# Mutating an antibody Fv against a putative steroid delta-isomerase

Target, a putative steroid delta-isomerase from Nitrospira: MTSENIPTVVAGYFTAIGEKDPDAWVACFAEQGTSYEPGAPAPLRGHVVLRQFLVEVLGAFEKIAMTQDHVFQSGNRVAVKFTGRGTGKNGRQVLFEGIDVFEINQAGKIQTMWGYWNPAALMAQLQA

Starting Fv, with heavy (HC) and light (LC) chains each numbered sequentially: VH: QVQLVQSGAEVKKPGASVKVSCKASGYDFTSATIHWVRQAPGQGLEWMGRIIPDNGVTKYAPRLQDRVTMTRDTSTSTVYMELSSLRSEDTAVYYCARGLIFLGGSFHYWGQGTTVTVSS VL: DVVMTQSPLSLPVTLGQPASISCKSSQSVVNDYGYTFLNWFQQRPGQSPRRLIYEASNHDSGVPDRFSGSGSGTDFTLKISRVEAEDVGVYYCMQALQYPLTFGQGTRLEIK

In silico complex, binder last:
């Protein structure tokens, strides 16, 4: 069970993506939590913008599953190497990977996330 | 297949309003933004604003913000752009385009355009 | 507002010859990650704009290999290695880093 090797809120973050549940996903973040995503022009601050980002990503997939390949933790910081697999709305099989780094606050919520992945490569698979 | 289909051409008098529709299909309507861009005859492209269909939140070009209103109807997957207090300078082709906050309003998909003519 | 300046505004080209279009922004269109929010569009006569290049250098699906985009920061170039008759139209750059989103003035490409 991978959740025993990873903080509960971080496991919930990836589970929510795979269940296509943007409300559960944003609930993992502090109310003013911030995500730094390589494909966004500015940091995603707060639940409204965070939710819309995930809704945009999920909207391209018919199915998506996230695997946490490696997890490293030091204090309140967690780094996760992930693999995402799925079927795009275009019917194509999609494979992508990256690293997400998390800062967890004292309430056990994600205060800050830094994403390291290639949005152009993902978009190329999802476009015809 | 993603498609954006706009309402038909309009002829208006100065001072009137026009409301152009953009019906989206082939994707989850709430998973992307809709932008409006216009093009006066023989001129370049001017961004007018965008709406997030999921929650109706809008952002307008400062030049137009006092006269433009964008709305959506999620039950029909349709966005509307209304421009009030029309002037002859508002004569243009009006396009809707799909954008994403992700990768900054990519504009891969465009509507066919709606010609609005304002003449006295 | 970020001002996008294209040159030339009119570009007559002999069929089969290369074409090059410059786009300069009044400020950087690169985010903190180093991703560039610069797109190129083609508008054929009587048609809606069509995106050719996103993120300065990436082709959309179905865009011929003769089109290429390059540049960084504030200076960008669209090149056509060998102009074909179907390339006639107006080309626009657009920045998508900051609102309002802004386009260049357009470059009209014609076959001479």
């Amino acid at each position: 069970m991978t959740s025993e090797n990873i903080p509960t809120v971080v496991a919930g973050y990836f589970t929510a993506i795979g269940e296509k549940d943007p409300d559960a996903w944003v609930a993992c973040f502090a109310e003013q939590g911030t995500s730094y995503e390589p494909g966004a022009p500015a940091p995603l601050r707060g639940h409204v913008v965070l939710r819309q980002f995930l809704v945009e990503v999920l909207g391209a997939f018919e199915k998506i599953a996230m695997t946490q390949d490696h997890v490293f933790q030091s204090g309140n910081r967690v780094a996760v190497k992930f693999t995402g697999r799925g079927t795009g709305k275009n019917g194509r099989q999609v494979l992508f990977e990256g690293i997400d780094v998390f800062e967890i606050n004292q309430a056990g919520k994600i205060q800050t996330m830094w994403g390291y992945w290639n949005p152009a490569a993902l978009m190329a698979q999802l476009q015809a | 297949q993603v498609q954006l289909v706009q309402s038909g051409a309009e002829v208006k008098k100065p001072g009137a309003s026009v409301k152009v529709s953009c019906k989206a299909s082939g994707y989850d309507f709430t998973s992307a933004t809709i932008h409006w861009v216009r093009q006066a005859p023989g001129q370049g492209l001017e961004w007018m604003g965008r709406i997030i269909p999921d929650n109706g939140v809008t952002k307008y070009a400062p030049r137009l913000q006092d006269r433009v209103t964008m709305t959506r109807d999620t039950s029909t997957s349709t966005v509307y752009m209304e421009l009030s207090s029309l002037r002859s300078e508002d004569t243009a082709v009006y396009y809707c385009a799909r954008g994403l906050i992700f990768l900054g309003g990519s504009f891969h998909y465009w509507g066919q355009g709606t010609t609005v003519t304002v003449s006295s | 507002d970020v001002v996008m300046t294209q040159s030339p505004l009119s570009l007559p080209v002999t069929l089969g010859q290369p074409a090059s279009i410059s786009c300069k922004s009044s400020q950087s269109v690169v985010n903190d990650y180093g991703y560039t929010f610069l797109n190129w569009f083609q508008q054929r006569p009587g048609q809606s704009p069509r995106r050719l290049i996103y993120e300065a250098s990436n082709h959309d699906s179905g865009v011929p290999d003769r089109f290429s985009g390059s540049g960084s920061g504030t200076d960008f170039t669209l090149k056509i290695s060998r102009v074909e008759a179907e390339d006639v139209g107006v080309y626009y750059c657009m920045q998508a880093l900051q609102y309002p989103l802004t386009f260049g003035q357009g470059t009209r490409l014609e076959i001479k």

Every structure and binding outcome here came from prediction, not measurement.

## HC I101V + LC Y35W

HC I101, in CDR-H3, touched target Q52 and E56, with a backbone hydrogen bond to E56. LC Y35, in CDR-L1, lay against target P38 and P119 and hydrogen-bonded to the W117 backbone.

Predicted binding was essentially unchanged, so the starting design remained the parent. Valine kept E56 but lost Q52, while tryptophan traded the W117 bond for contact with target G39. Losses and gains may have balanced.

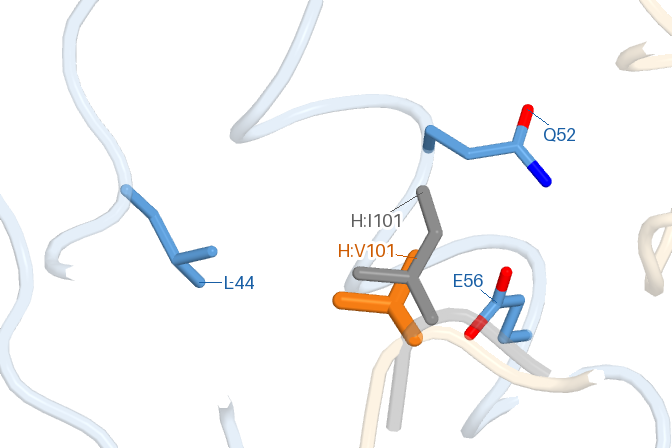
HC I101V near target Q52 and E56, with the old side chain gray, the new one orange and target residues blue. Only one of the repeated predictions is pictured each time, with dashes for its possible hydrogen bonds; a bond that most other predictions lack is treated as absent in the text.

## LC Y33F

LC Y33, in CDR-L1, rested against target Y36, E37 and P38 and hydrogen-bonded to the backbones of Y36 and G115.

This candidate scored above the parent and replaced it. Phenylalanine lost both bonds but extended the packing to target G115 and Y116. Burying a hydroxyl means stripping away its water, a cost those bonds perhaps failed to repay.

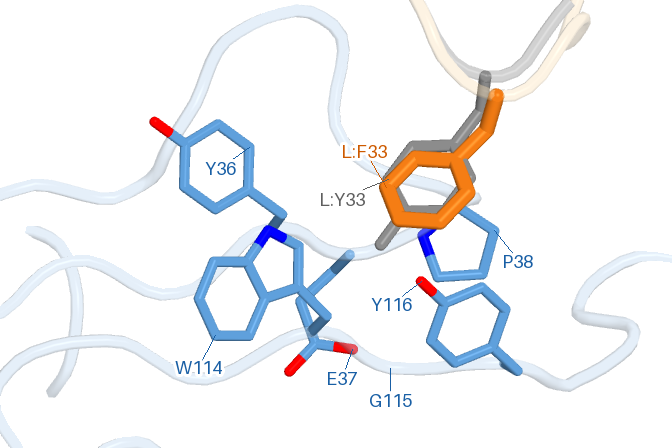
LC Y33F beside target Y36, E37, P38, G115 and Y116.

## HC D54S + HC I101G

HC D54, in CDR-H2, formed a salt bridge with target R51, and HC I101 contacted target Q52 and E56.

Predicted binding was sharply reduced, and the antibody could not be placed reliably. Serine removed a charge, while glycine removed a hydrophobic side chain and probably loosened CDR-H3. Either could have been responsible.

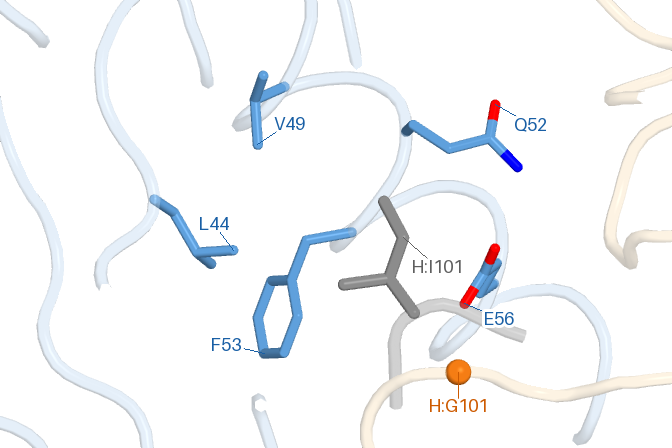
HC I101G near target L44, Q52, F53 and E56.

## LC Y35V + LC L97F

LC Y35 touched target P38 and P119, while LC L97, in CDR-L3, met target P41.

The pair improved predicted binding and was carried forward. Valine retained only P38, phenylalanine stayed on P41, and LC Y54 gained contact with target A120. Aromatic rings often stack well on proline, a plausible explanation, although neither mutation was tested alone.

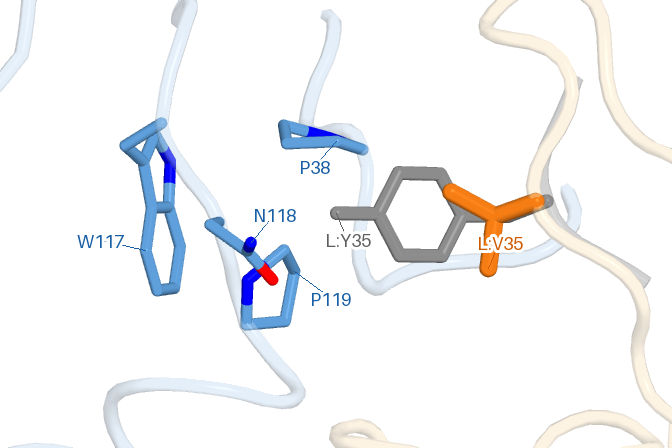
LC Y35V beside target P38, W117 and P119.

## HC I101N + LC F37Y

HC I101 now touched target A40, Q52, F53 and E56. LC F37, in CDR-L1, covered target G39, A40 and P41.

The candidate scored far below the parent, and the antibody shifted. Asparagine kept the E56 backbone bond but moved to target P41 and L44, while tyrosine met target P41, A42 and P43. LC N31 lost its hydrogen bonds to the target backbone. Added polarity at either position may have upset the fit.

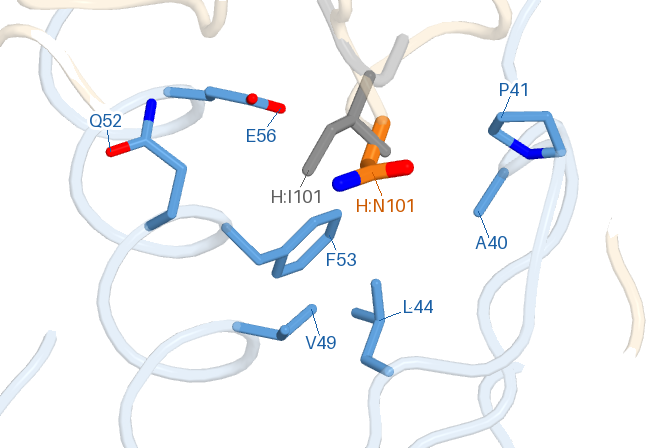
HC I101N among target P41, L44, Q52, F53 and E56.

## LC F33Y + LC V35H

LC F33 lay against target Y36, E37, P38 and Y116, and LC V35 also touched P38.

Predicted binding was reduced. Tyrosine recovered its two hydrogen bonds and histidine reached target P119, so added contacts did not guarantee a gain. Burying polar groups here may have cost more than it returned.

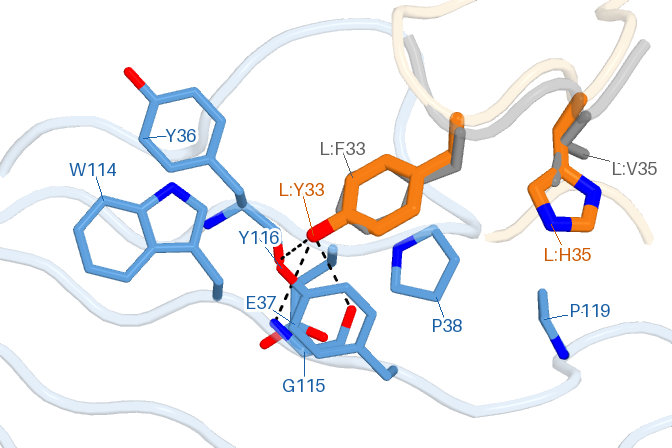
LC F33Y + LC V35H around target Y36, P38, G115 and P119.

## HC V57I + HC G105L

HC V57, in CDR-H2, had no consistent target contact. HC G105, in CDR-H3, grazed target M123.

Predicted binding improved, and both mutations entered the parent. Isoleucine only brushed target V48, whereas leucine settled against target A120 and M123. Covering this nonpolar helical patch seemed the likelier contribution, though it was not isolated.

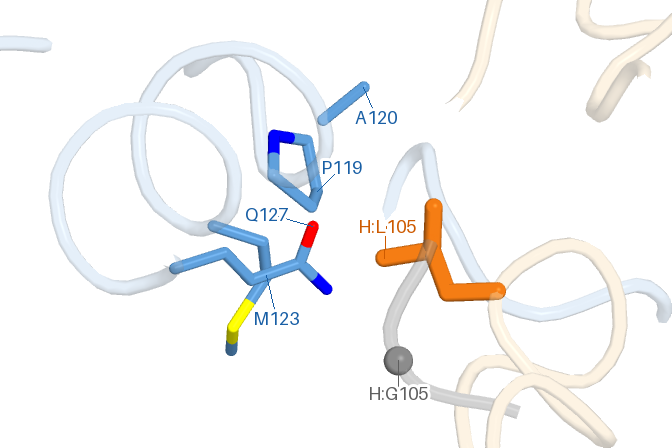
HC G105L facing target P119, A120, M123 and Q127.

## LC F33L + LC F37T

LC F33 contacted target Y36, E37, P38 and Y116, and LC F37 spanned target G39 to P41.

Replacing both rings greatly reduced predicted binding. Leucine kept its neighbors and added target W114, but threonine only skimmed G39 and A40. Although LC Y99 picked up P41, LC N31 lost its hold on that loop. LC F37 may have both covered the loop and helped position LC N31.

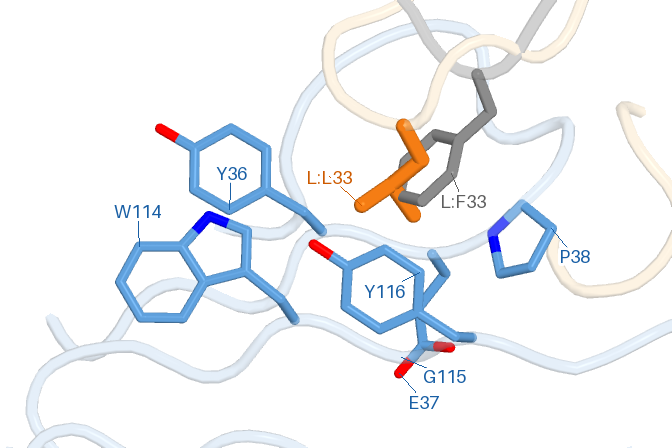
LC F33L near target Y36, P38, W114 and Y116.

## HC S31M + LC S61L

HC S31, in CDR-H1, sat against target V55. LC S61, in CDR-L2, had marginal contact with target A128.

This pair scored far below the parent. Methionine kept V55 and added target G59, leucine remained peripheral, and packing increased elsewhere. The contacts did not explain the drop.

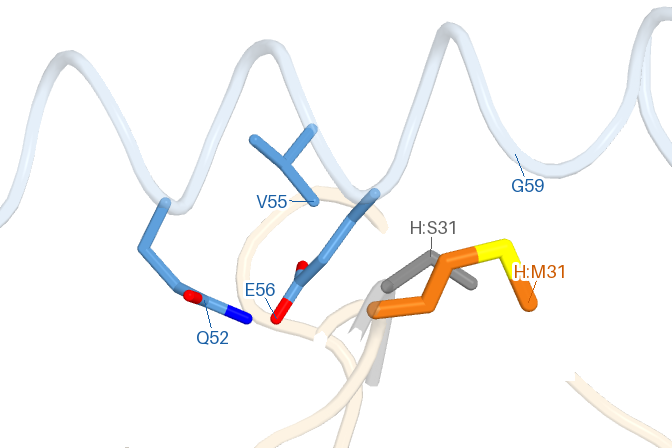
HC S31M beside target V55 and G59.

## HC L105G + LC F33Y

HC L105 covered target A120 and M123, while LC F33 met target Y36, E37, P38 and Y116.

Reverting both reduced predicted binding. Glycine left the helix without a steady contact from this position, and tyrosine again bonded to the target backbone. Lost hydrophobic packing, the returning hydroxyl or both could have mattered.

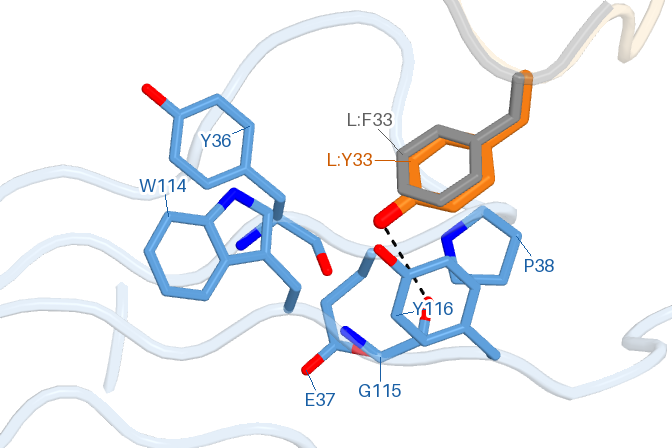
LC F33Y among target Y36, P38, G115 and Y116.

## LC D32I

LC D32, in CDR-L1, made no lasting contact with the target.

The mutation improved predicted binding and was kept. Isoleucine leaned against target Y36, suggesting that this aromatic strand residue suited a hydrophobic neighbor better than a carboxylate.

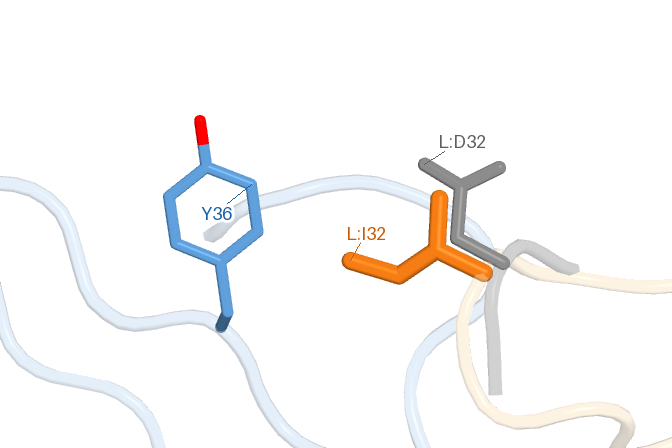
LC D32I next to target Y36.

## HC G104S + LC A96S

HC G104, in CDR-H3, had no stable target partner, and LC A96, in CDR-L3, lightly touched target P41.

The candidate scored below the parent. The HC serine grazed target G39, the LC serine grazed P41, and HC L103 gained a backbone hydrogen bond to G39. These contacts offered no clear cause, though serine might have restricted a bend that glycine allowed.

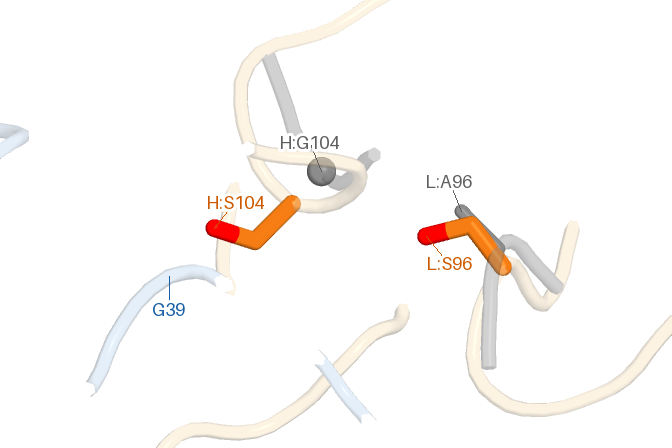
HC G104S + LC A96S with target G39.

## LC N31I

LC N31, in CDR-L1, hydrogen-bonded to the backbones of target P38 and A40 and touched P41.

This single mutation severely reduced predicted binding and left no reliable model of the complex. Isoleucine's side chain cannot form hydrogen bonds, so the mutation probably removed an anchor on the target loop.

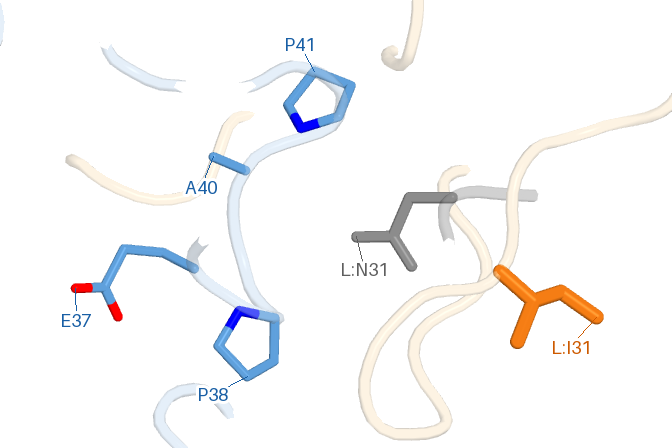
LC N31I overlaid on the parent's pose, near target P38, A40 and P41.

## HC T30I + HC T33S

Both CDR-H1 threonines made only glancing contacts, HC T30 with target Q52 and V55, and HC T33 with target E56.

The candidate scored above the parent and took its place. Isoleucine brushed V55 and serine brushed E56, while HC L100 eased away from E56. Nothing in these contacts accounted for the gain.

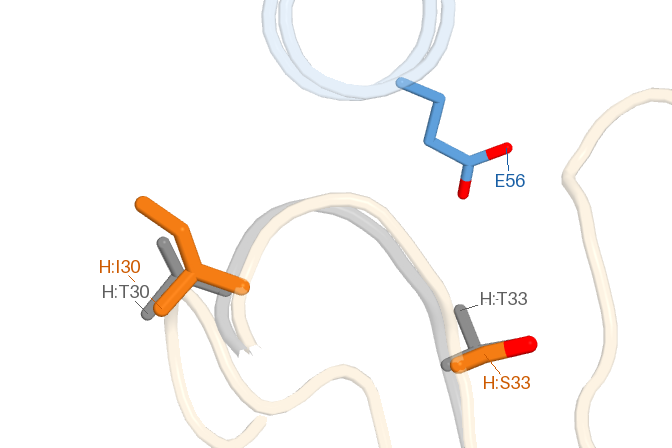
HC T30I + HC T33S with target E56.

## HC L100F + LC F33Y

HC L100, in CDR-H3, only just reached target E56 and Q127. LC F33 still lay against target Y36, E37, P38 and Y116.

Predicted binding was about the same, and the parent was retained. Phenylalanine met E56 and Q127 more fully, tyrosine regained its hydrogen bonds, and LC V35 lost target P38. Better HC packing may have offset a cost from the hydroxyl.

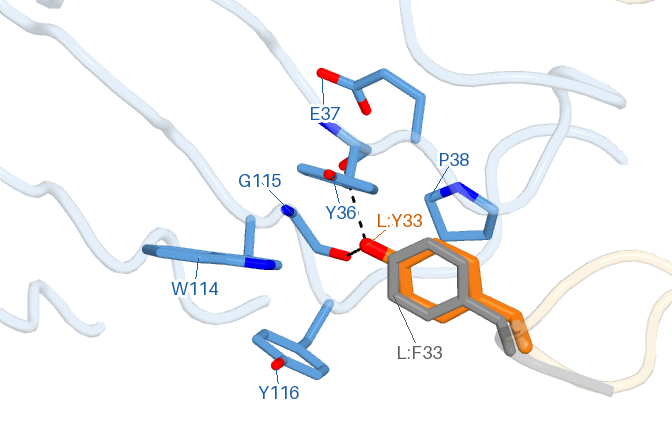
LC F33Y beside target Y36, E37, P38, G115 and Y116.

## The final design

The best design scored far above the start and had a confidently predicted interface. It carried HC T30I + T33S + V57I + G105L and LC D32I + Y33F + Y35V + L97F.

Final sequence: VH: QVQLVQSGAEVKKPGASVKVSCKASGYDFISASIHWVRQAPGQGLEWMGRIIPDNGITKYAPRLQDRVTMTRDTSTSTVYMELSSLRSEDTAVYYCARGLIFLGLSFHYWGQGTTVTVSS VL: DVVMTQSPLSLPVTLGQPASISCKSSQSVVNIFGVTFLNWFQQRPGQSPRRLIYEASNHDSGVPDRFSGSGSGTDFTLKISRVEAEDVGVYYCMQAFQYPLTFGQGTRLEIK

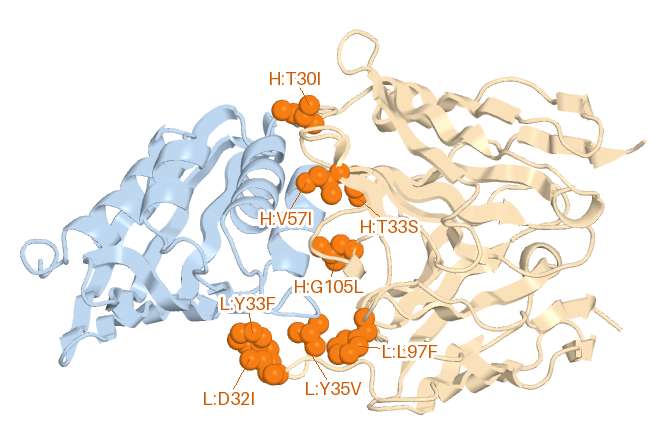
The final complex, with the target pale blue, the antibody pale orange and mutated side chains as orange spheres.

## What this target wants from a binder

Along target Y36 to P41, the predictions favored hydrophobic packing around one polar anchor, LC N31. Single mutations gave the firmest evidence, supporting the amide of LC N31, the aliphatic LC I32 and the hydroxyl-free ring of LC F33. Paired mutations supported, less directly, a compact LC V35 and aromatic LC F37 and F97.

On the target helices, the favored design placed hydrophobic HC I101 against target Q52, F53 and E56, and HC L105 against target A120 and M123. HC F102, never mutated, nestled among target F53, V57, W117, P119 and M123. Acidic HC D54 and the untested HC D28 paired with target R51 and K89, respectively.

The predictions argued against replacing LC N31 with a hydrophobic residue. They also disfavored pairs that put glycine or asparagine at HC 101, tyrosine or threonine at LC 37, methionine at HC 31, or serine at HC 54, HC 104 or LC 96. Extra hydrogen bonds or contacts alone were a poor guide to predicted binding.